# Antibody Fv against a Levilactobacillus HTH cro/C1-type protein

The target is an HTH cro/C1-type domain-containing protein from Levilactobacillus, or possibly one domain of it.

Target sequence: MANISFDDFLNDRLNDPQERKLFEEANVKFEVGYQLYQARQKANLSRQQLAQKVGLSANDIGQIERGEEVPLKTLQQVANGLDLKLTWNLESIIS

The site is mostly helical. It combines a stretch rich in aromatic and aliphatic side chains, including F6, F9, L10, F23, F30 and Y34, with a basic patch formed by R40, R47 and R66. The binder is an antibody Fv.

Starting design: VH: QVQLVQSGAEVKKPGASVKVSCKASGYTFTNGLMHWVRQAPGQGLEYMGWIDPEDGDTNYAQKFQGRVTMTRDTSISTVYMEVRRLRSDDTAVYYCATGRYLPYVWGQGTLVTVSS VL: DIVMTQSPSSLSASVGDRVTITCRASQNVGNLLHWYQHEPGKAPKLLIYAASNLAGGVTSRFSGSGSGTDFTLTISTLQPEDFATYYCLQYSPSISTFGGGTKVDIK

Predicted structure:
Amino acid sequence: MANISFDDFLNDRLNDPQERKLFEEANVKFEVGYQLYQARQKANLSRQQLAQKVGLSANDIGQIERGEEVPLKTLQQVANGLDLKLTWNLESIIS
Amino acid sequence: QVQLVQSGAEVKKPGASVKVSCKASGYTFTNGLMHWVRQAPGQGLEYMGWIDPEDGDTNYAQKFQGRVTMTRDTSISTVYMEVRRLRSDDTAVYYCATGRYLPYVWGQGTLVTVSS
Amino acid sequence: DIVMTQSPSSLSASVGDRVTITCRASQNVGNLLHWYQHEPGKAPKLLIYAASNLAGGVTSRFSGSGSGTDFTLTISTLQPEDFATYYCLQYSPSISTFGGGTKVDIK
């Protein structure tokens, strides 16, 4: 039996690509937290290690990854520490 | 396949404590929250709180602050939930559930009976 | 804490009926409202997440709608296997609350 990643676990419950896209669009803060979680895992960093690198606490990293409200500046700090560029767009929801 | 297996039923007296275990398999234990939810006989589901296995951080619903403690042992992929100073109205089936942000996969439940 | 008020608390309906269950939050929860089905003797099952998204493996007879404070779960054509209690859950990392539940009895 192979271990499934947390992402694969969620995908089994949201295995229709359209449903997953709609879920992520409806839950922007969870999607950003998820992407930062993935990037941290790919970098082989613990929450503590990333926190030290970016001048935050491990609790701050946990809050971000869980989708809790944090200042945009804090998200930018974490993204920069993972060598990511944080960008965003505002799109009309009327179509 | 993701699976959560909980410890067996318990019978306790008022004033005692109970510690229910929840062993995870089939996924990387530290990648998801572990939620705890209970249901008293004839009552609805009641959210108790979560533990993040990555760092051991917890959040408890207000009703359970000060009486509930959640811990984890990452070496055996297990979460523990302890309720202290038990009362008869703590009689319930206790569930663990895991998911990235919300409860998805549930354990089988553990009946805790508190009786004099 | 956020109070979630479900109505009705119970209902009886026939196979084939359309069933509507509502959930009202005491404050704005955006779309962070989810629906669970709970059969006696089984663990709860996620049906709808983020107000309107059908969970994997869940029949399309179920649908959800709403945002903010008022939410609805609909069963389009009630089947015998839909006998259960349905719960809404408002979830955030800091505050999570189930509604009181709606028991659906099949006539």

Binder residues are marked HC (heavy chain) or LC (light chain), and unmarked residues belong to the target. Numbering is sequential along each chain. All structures and outcomes here come from computer prediction, and no binding was measured.

## HC L33→P / LC A50→G / LC N53→Y

This variant vs. the starting design: stronger predicted binding. In CDR-L2, LC N53 only grazes E19, L22 and F23, whereas the tyrosine lies against them. LC G50 gives up most of the alanine's contact with F23, and HC P33 loses the leucine's hold on R66. Elsewhere, HC E54 gains a hydrogen bond to Q41 and LC Y91 meets F30, while HC N31 loses its hydrogen bond to Y37.

An aromatic ring covering exposed helix surface is a plausible source of the gain, but the mutations are not tested separately. All three are carried forward.

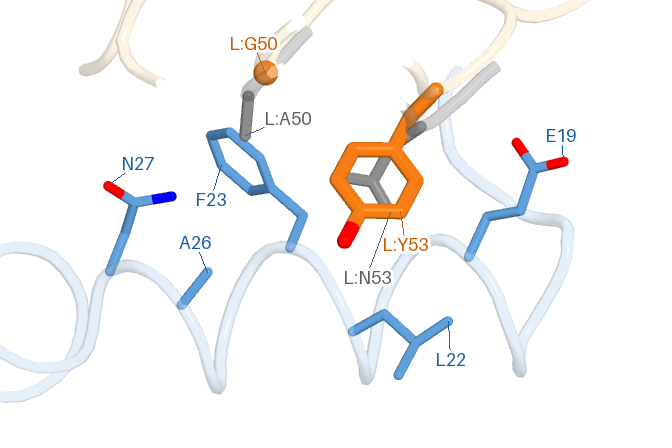
LC N53→Y and LC A50→G near E19, L22 and F23, with old side chains in gray, new ones in orange and target residues in blue. In every panel, a dashed line is a polar contact in that particular model; a bond that most other predictions lack is treated as absent in the text.

## HC D52→N

The HC D52→N form of the binder is predicted to grip the target far less tightly than the best design so far. The aspartate, in CDR-H2, forms salt bridges with R47 and R66. With asparagine, no reliable bound arrangement emerges. The side chains are nearly the same size, so the likely cause is that the charge between these arginines disappears with nothing to replace it. HC D52 stays.

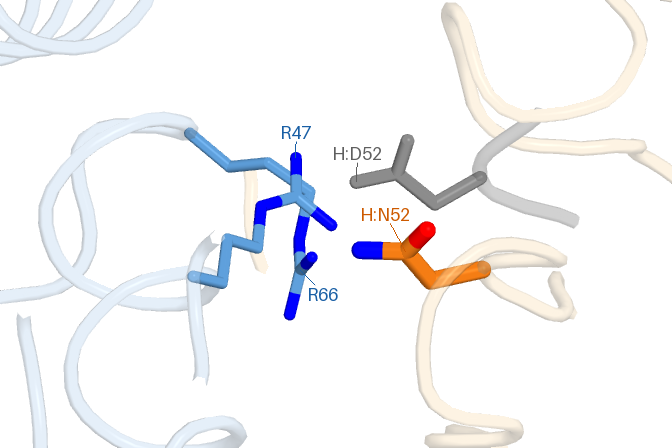
HC D52→N beside R47 and R66.

## HC N31→H

HC N31→H, when compared with the best design so far, produces about the same predicted binding. In that design the CDR-H1 asparagine hydrogen-bonds to Y34. Histidine instead rests against F6 and Y34. The new ring contact seems to be an even trade for the hydrogen bond, and the mutation is not kept.

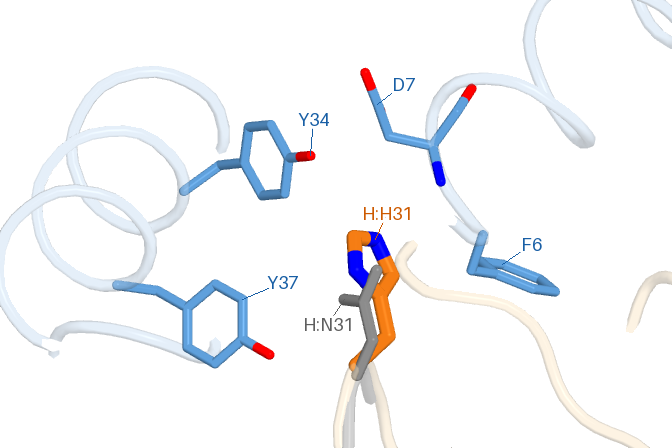
HC N31→H with F6, D7, Y34 and Y37.

## HC Y101→W

HC Y101→W vs. the best design so far: roughly equivalent in the prediction. The CDR-H3 tyrosine sits against F23 and F30. Tryptophan keeps these partners and also reaches L10, L14, R20 and E24. There is evidently room for a larger ring, but the contacts do not explain why the wider reach brings no gain. The tyrosine remains.

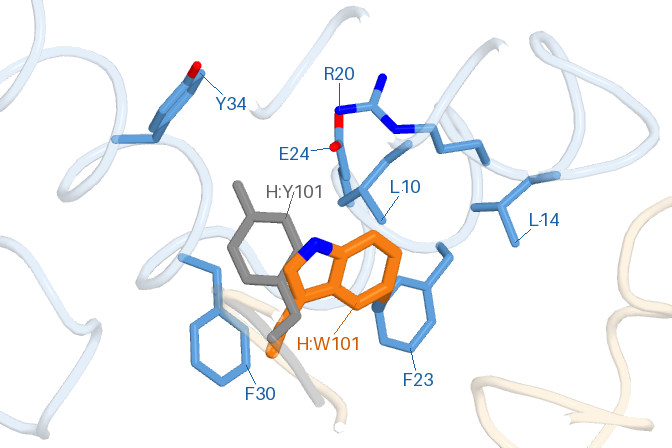
HC Y101→W among L10, L14, R20, F23, E24 and F30.

## LC Y49→R

The LC Y49→R form is expected to hold the target about as tightly as the best design so far. This framework tyrosine leans on L14 and F23, while arginine only brushes D12 and N15. The Fv settles differently, losing the contacts of HC T98 with F6, HC Y101 with F23 and HC Y104 with L10. The unchanged outcome is hard to account for from these losses. The mutation is not carried forward.

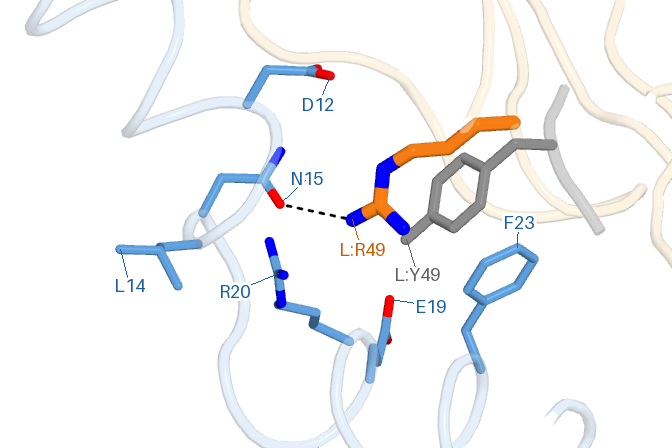
LC Y49→R with D12, L14, N15 and F23.

## HC Y27→T / HC R100→G

This pair, set against the best design so far, produces much looser predicted binding. HC Y27 in CDR-H1 contacts F6. HC R100 in CDR-H3 lies along Y34 and hydrogen-bonds to the backbone of E65. After the mutations, the complex cannot be placed with confidence.

Both remove bulk from the aromatic part of the site, and glycine may also make CDR-H3 more flexible. This variant alone cannot divide the loss between them. Neither is kept.

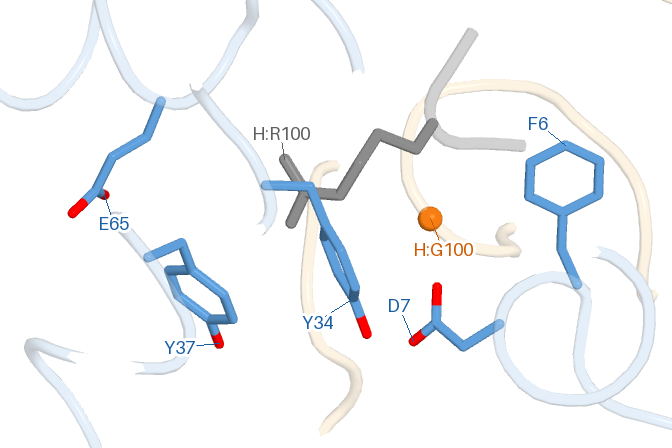
HC R100→G with F6, Y34, Y37 and E65.

## LC Y91→D

LC Y91→D vs. the best design so far: far weaker predicted binding. The CDR-L3 tyrosine sits against F30, and the aspartate variant has no dependable binding position. Replacing a ring with a short, charged group probably both uncovers F30 and puts a carboxylate where it is costly to strip of water. LC Y91 is retained.

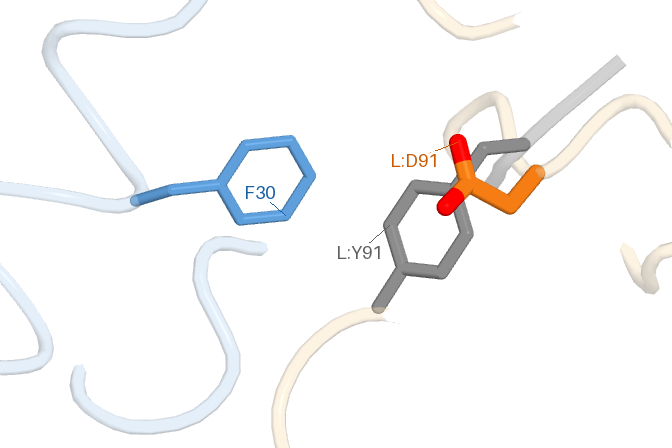
LC Y91→D next to F30.

## HC Y27→T

The HC Y27→T form is predicted to grip the target less tightly than the best design so far. The tyrosine's contact with F6 is gone, and threonine makes no lasting contact of its own. The Fv repositions so that HC Y101 and HC L102 meet F6, and HC Y104 meets S5. Meanwhile HC V2 leaves F9, HC T98 leaves F6 and HC Y101 leaves F23.

The ring at HC 27 appears to help seat the binder on F6, so it stays. The loss is smaller than for HC Y27→T / HC R100→G, which suggests that the glycine adds harm in that pair.

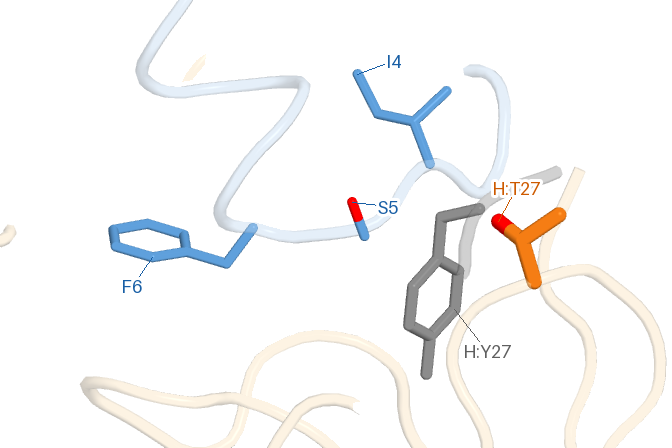
HC Y27→T near I4, S5 and F6.

## HC D52→W / HC Y104→M / LC L32→W

These mutations, when compared with the best design so far, produce looser predicted binding. HC W52 lies against R47 and R66 in place of the aspartate's salt bridges. HC M104 keeps the tyrosine's contacts with L10 and R13 but exchanges F9 for L14. LC W32 adds F23 and N27 to the leucine's contact with F30. In addition, HC T98 moves from F6 to F9, HC E54 no longer rests on R47, and HC R100 loses its bond to the E65 backbone.

The missing salt bridges are a likely cost, though it is not isolated. The drop is milder than with HC D52→N, perhaps because tryptophan can stack with arginines or because the other mutations compensate. None is kept.

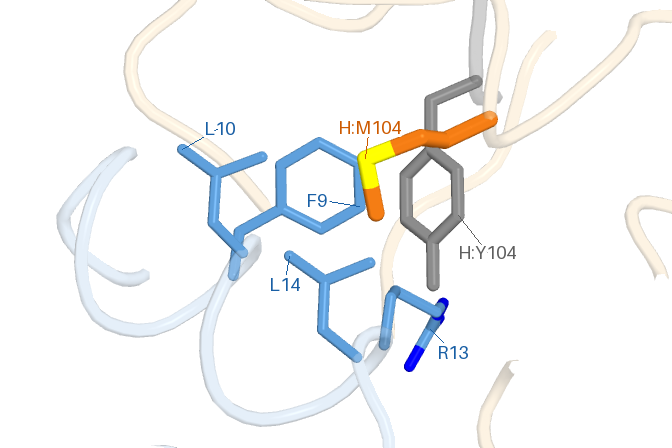
HC Y104→M with F9, L10, R13 and L14.

## HC N31→V

HC N31→V vs. the best design so far: stronger in the prediction. Valine gives up the asparagine's hydrogen bond to Y34 and nestles among F6, Y34 and Y37. A compact, nonpolar side chain seems to suit this aromatic cluster better than asparagine or the larger, more polar histidine, which does not engage Y37. HC V31 is carried forward.

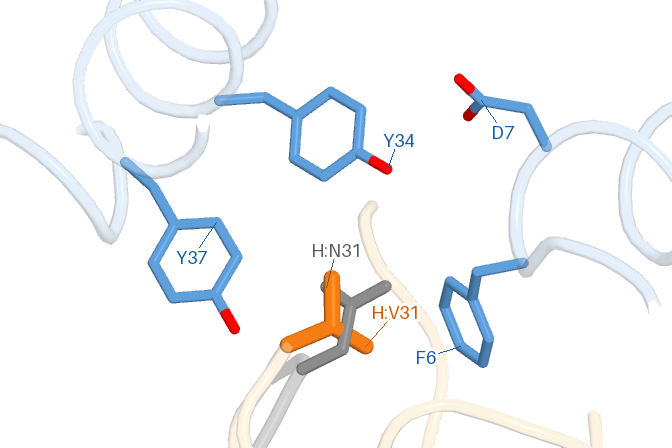
HC N31→V with F6, Y34 and Y37.

## HC D57→A / HC Y104→L

This form of the binder is predicted to grip the target more tightly than the best design so far. HC D57 in CDR-H2 forms a salt bridge with R66, which alanine only skims. HC Y104 in CDR-H3 contacts F6, F9, L10 and R13, while leucine keeps just F9 and R13.

Both positions lose contacts, so these do not explain the gain, and neither mutation can be credited alone. The variant does show that the HC D57 salt bridge can be spared in this setting. Both mutations are kept.

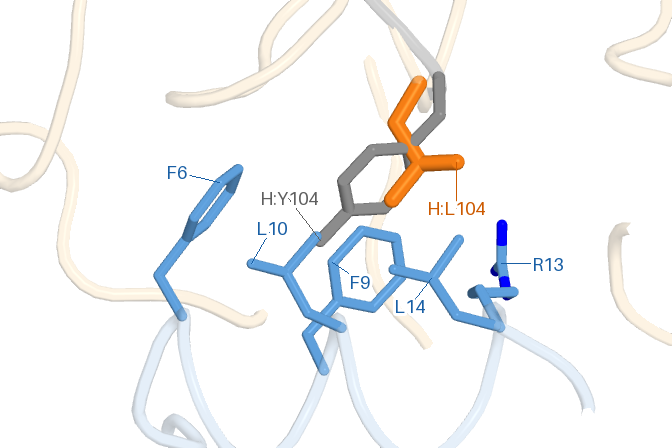
HC Y104→L with F6, F9, L10 and R13.

## HC P103→L

HC P103→L, when compared with the best design so far, produces tighter predicted binding. Neither proline nor leucine makes steady contact with the target at this CDR-H3 position. The changes appear at HC R100, which gains contact with L10 and switches its hydrogen bond from the backbone of E65 to that of F30. It also comes close to the like-charged R20.

Proline restricts the backbone, so replacing it may let the loop settle into a better fit despite that repulsion. HC L103 is carried forward.

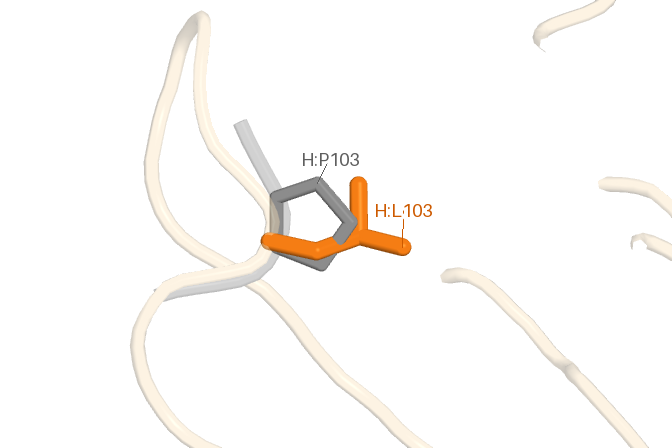
HC P103→L, with no target residue close enough to be drawn.

## HC E54→D / HC R100→M / LC G50→Y

This variant vs. the best design so far: weaker predicted binding. HC D54 keeps the glutamate's salt bridge to R40 and hydrogen bond to Q41 and adds a salt bridge to R47, but it sits near the like-charged E65. HC M100 preserves the arginine's contacts with F6, L10 and Y34 and avoids the repulsion from R20, yet loses a salt bridge to E31 and the bond to the F30 backbone. LC Y50 reaches F23 and hydrogen-bonds to N27, where glycine hardly meets the target.

Nearby, HC Y101 loses its hydrogen bonds to R20 and E24 and bonds to the F30 backbone instead, and the HC V31 backbone gains a bond to Y37. The disrupted polar network around CDR-H3 may outweigh the additions, but no single mutation can be blamed. None is kept.

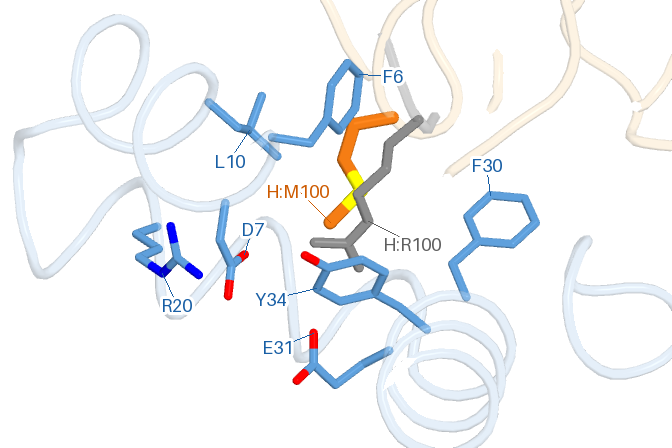
HC R100→M with F6, L10, R20, F30, E31 and Y34.

## HC T28→I

The HC T28→I form is expected to bind about as tightly as the best design so far. Threonine and isoleucine alike only graze N3, I4 and Y37, and HC R100 loses its contact with F6. This CDR-H1 position seems too peripheral for extra hydrophobic surface to count. The threonine stays.

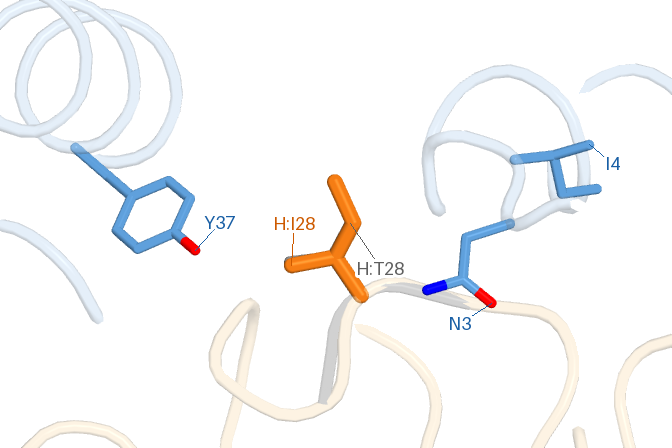
HC T28→I near N3, I4 and Y37.

## HC V31→M / LC Y49→W / LC P93→Q

These mutations, set against the best design so far, produce looser predicted binding. HC M31 still meets F6 and Y37 but trades the valine's Y34 contact for F9. LC W49 keeps only F23, whereas the tyrosine also touches L14 and R20 and hydrogen-bonds to the R20 backbone. In CDR-L3, LC P93 fits against F30, R66, G67 and E68, and glutamine makes no stable contact.

Elsewhere, HC G26 loses its backbone hydrogen bond with I4, and HC R100 withdraws from L10 and R20. New contacts join HC Y101 to N27, HC L102 to F23 and LC Y53 to A26. Since LC Y49→R was tolerated in an earlier background, the changes at HC 31 and LC 93 may matter more, but this is untested. None is kept.

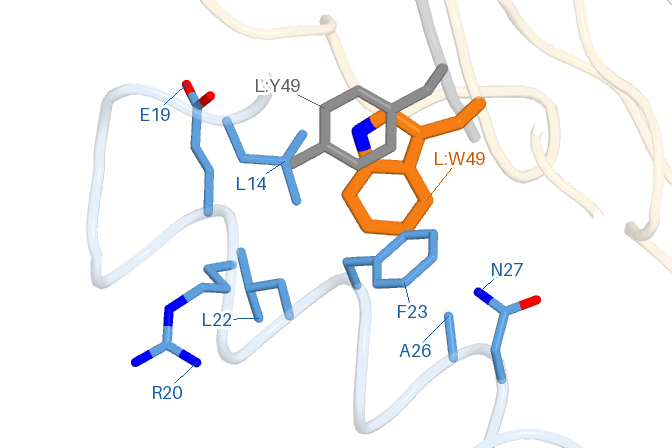
LC Y49→W with L14, E19, R20 and F23.

## Final design

The best design overall carries HC N31→V / L33→P / D57→A / P103→L / Y104→L and LC A50→G / N53→Y. It is predicted to bind far more strongly than the starting design, and its interface is modelled with confidence.

Final sequence: VH: QVQLVQSGAEVKKPGASVKVSCKASGYTFTVGPMHWVRQAPGQGLEYMGWIDPEDGATNYAQKFQGRVTMTRDTSISTVYMEVRRLRSDDTAVYYCATGRYLLLVWGQGTLVTVSS VL: DIVMTQSPSSLSASVGDRVTITCRASQNVGNLLHWYQHEPGKAPKLLIYGASYLAGGVTSRFSGSGSGTDFTLTISTLQPEDFATYYCLQYSPSISTFGGGTKVDIK

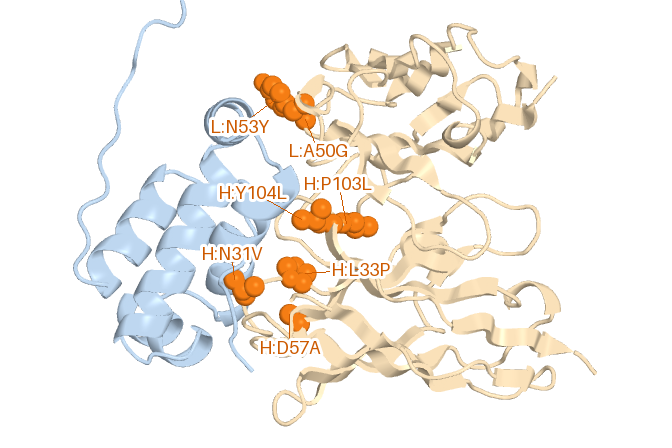
The whole final complex, with the target in pale blue, the binder in pale orange and the side chains that differ from the start as orange spheres.

## What this target wants from a binder

The predictions favor nonpolar cover for the aromatic surface: a ring at HC 27 against F6, a compact valine at HC 31 among F6, Y34 and Y37, and a ring at LC 91 against F30. HC 101 accepts tyrosine or tryptophan beside F23 and F30. LC Y53 and HC L104 also lie on the helices, though each is supported only as part of a combination.

At the basic patch, the predictions favor an acid at HC 52 between R47 and R66, flanked in the final model by HC E54 and HC D55. The acid at HC 57 can be spared. In CDR-H3, they favor leucine over proline at HC 103 and keeping HC R100, which offers both a long nonpolar stem and polar bonds to E31 and the F30 backbone.

The changes to avoid, by these predictions, are neutralizing HC D52, putting an acid at LC 91 and shrinking HC Y27, especially together with HC R100. Added bulk alone is no guide, since neither HC Y101→W nor HC T28→I improves predicted binding.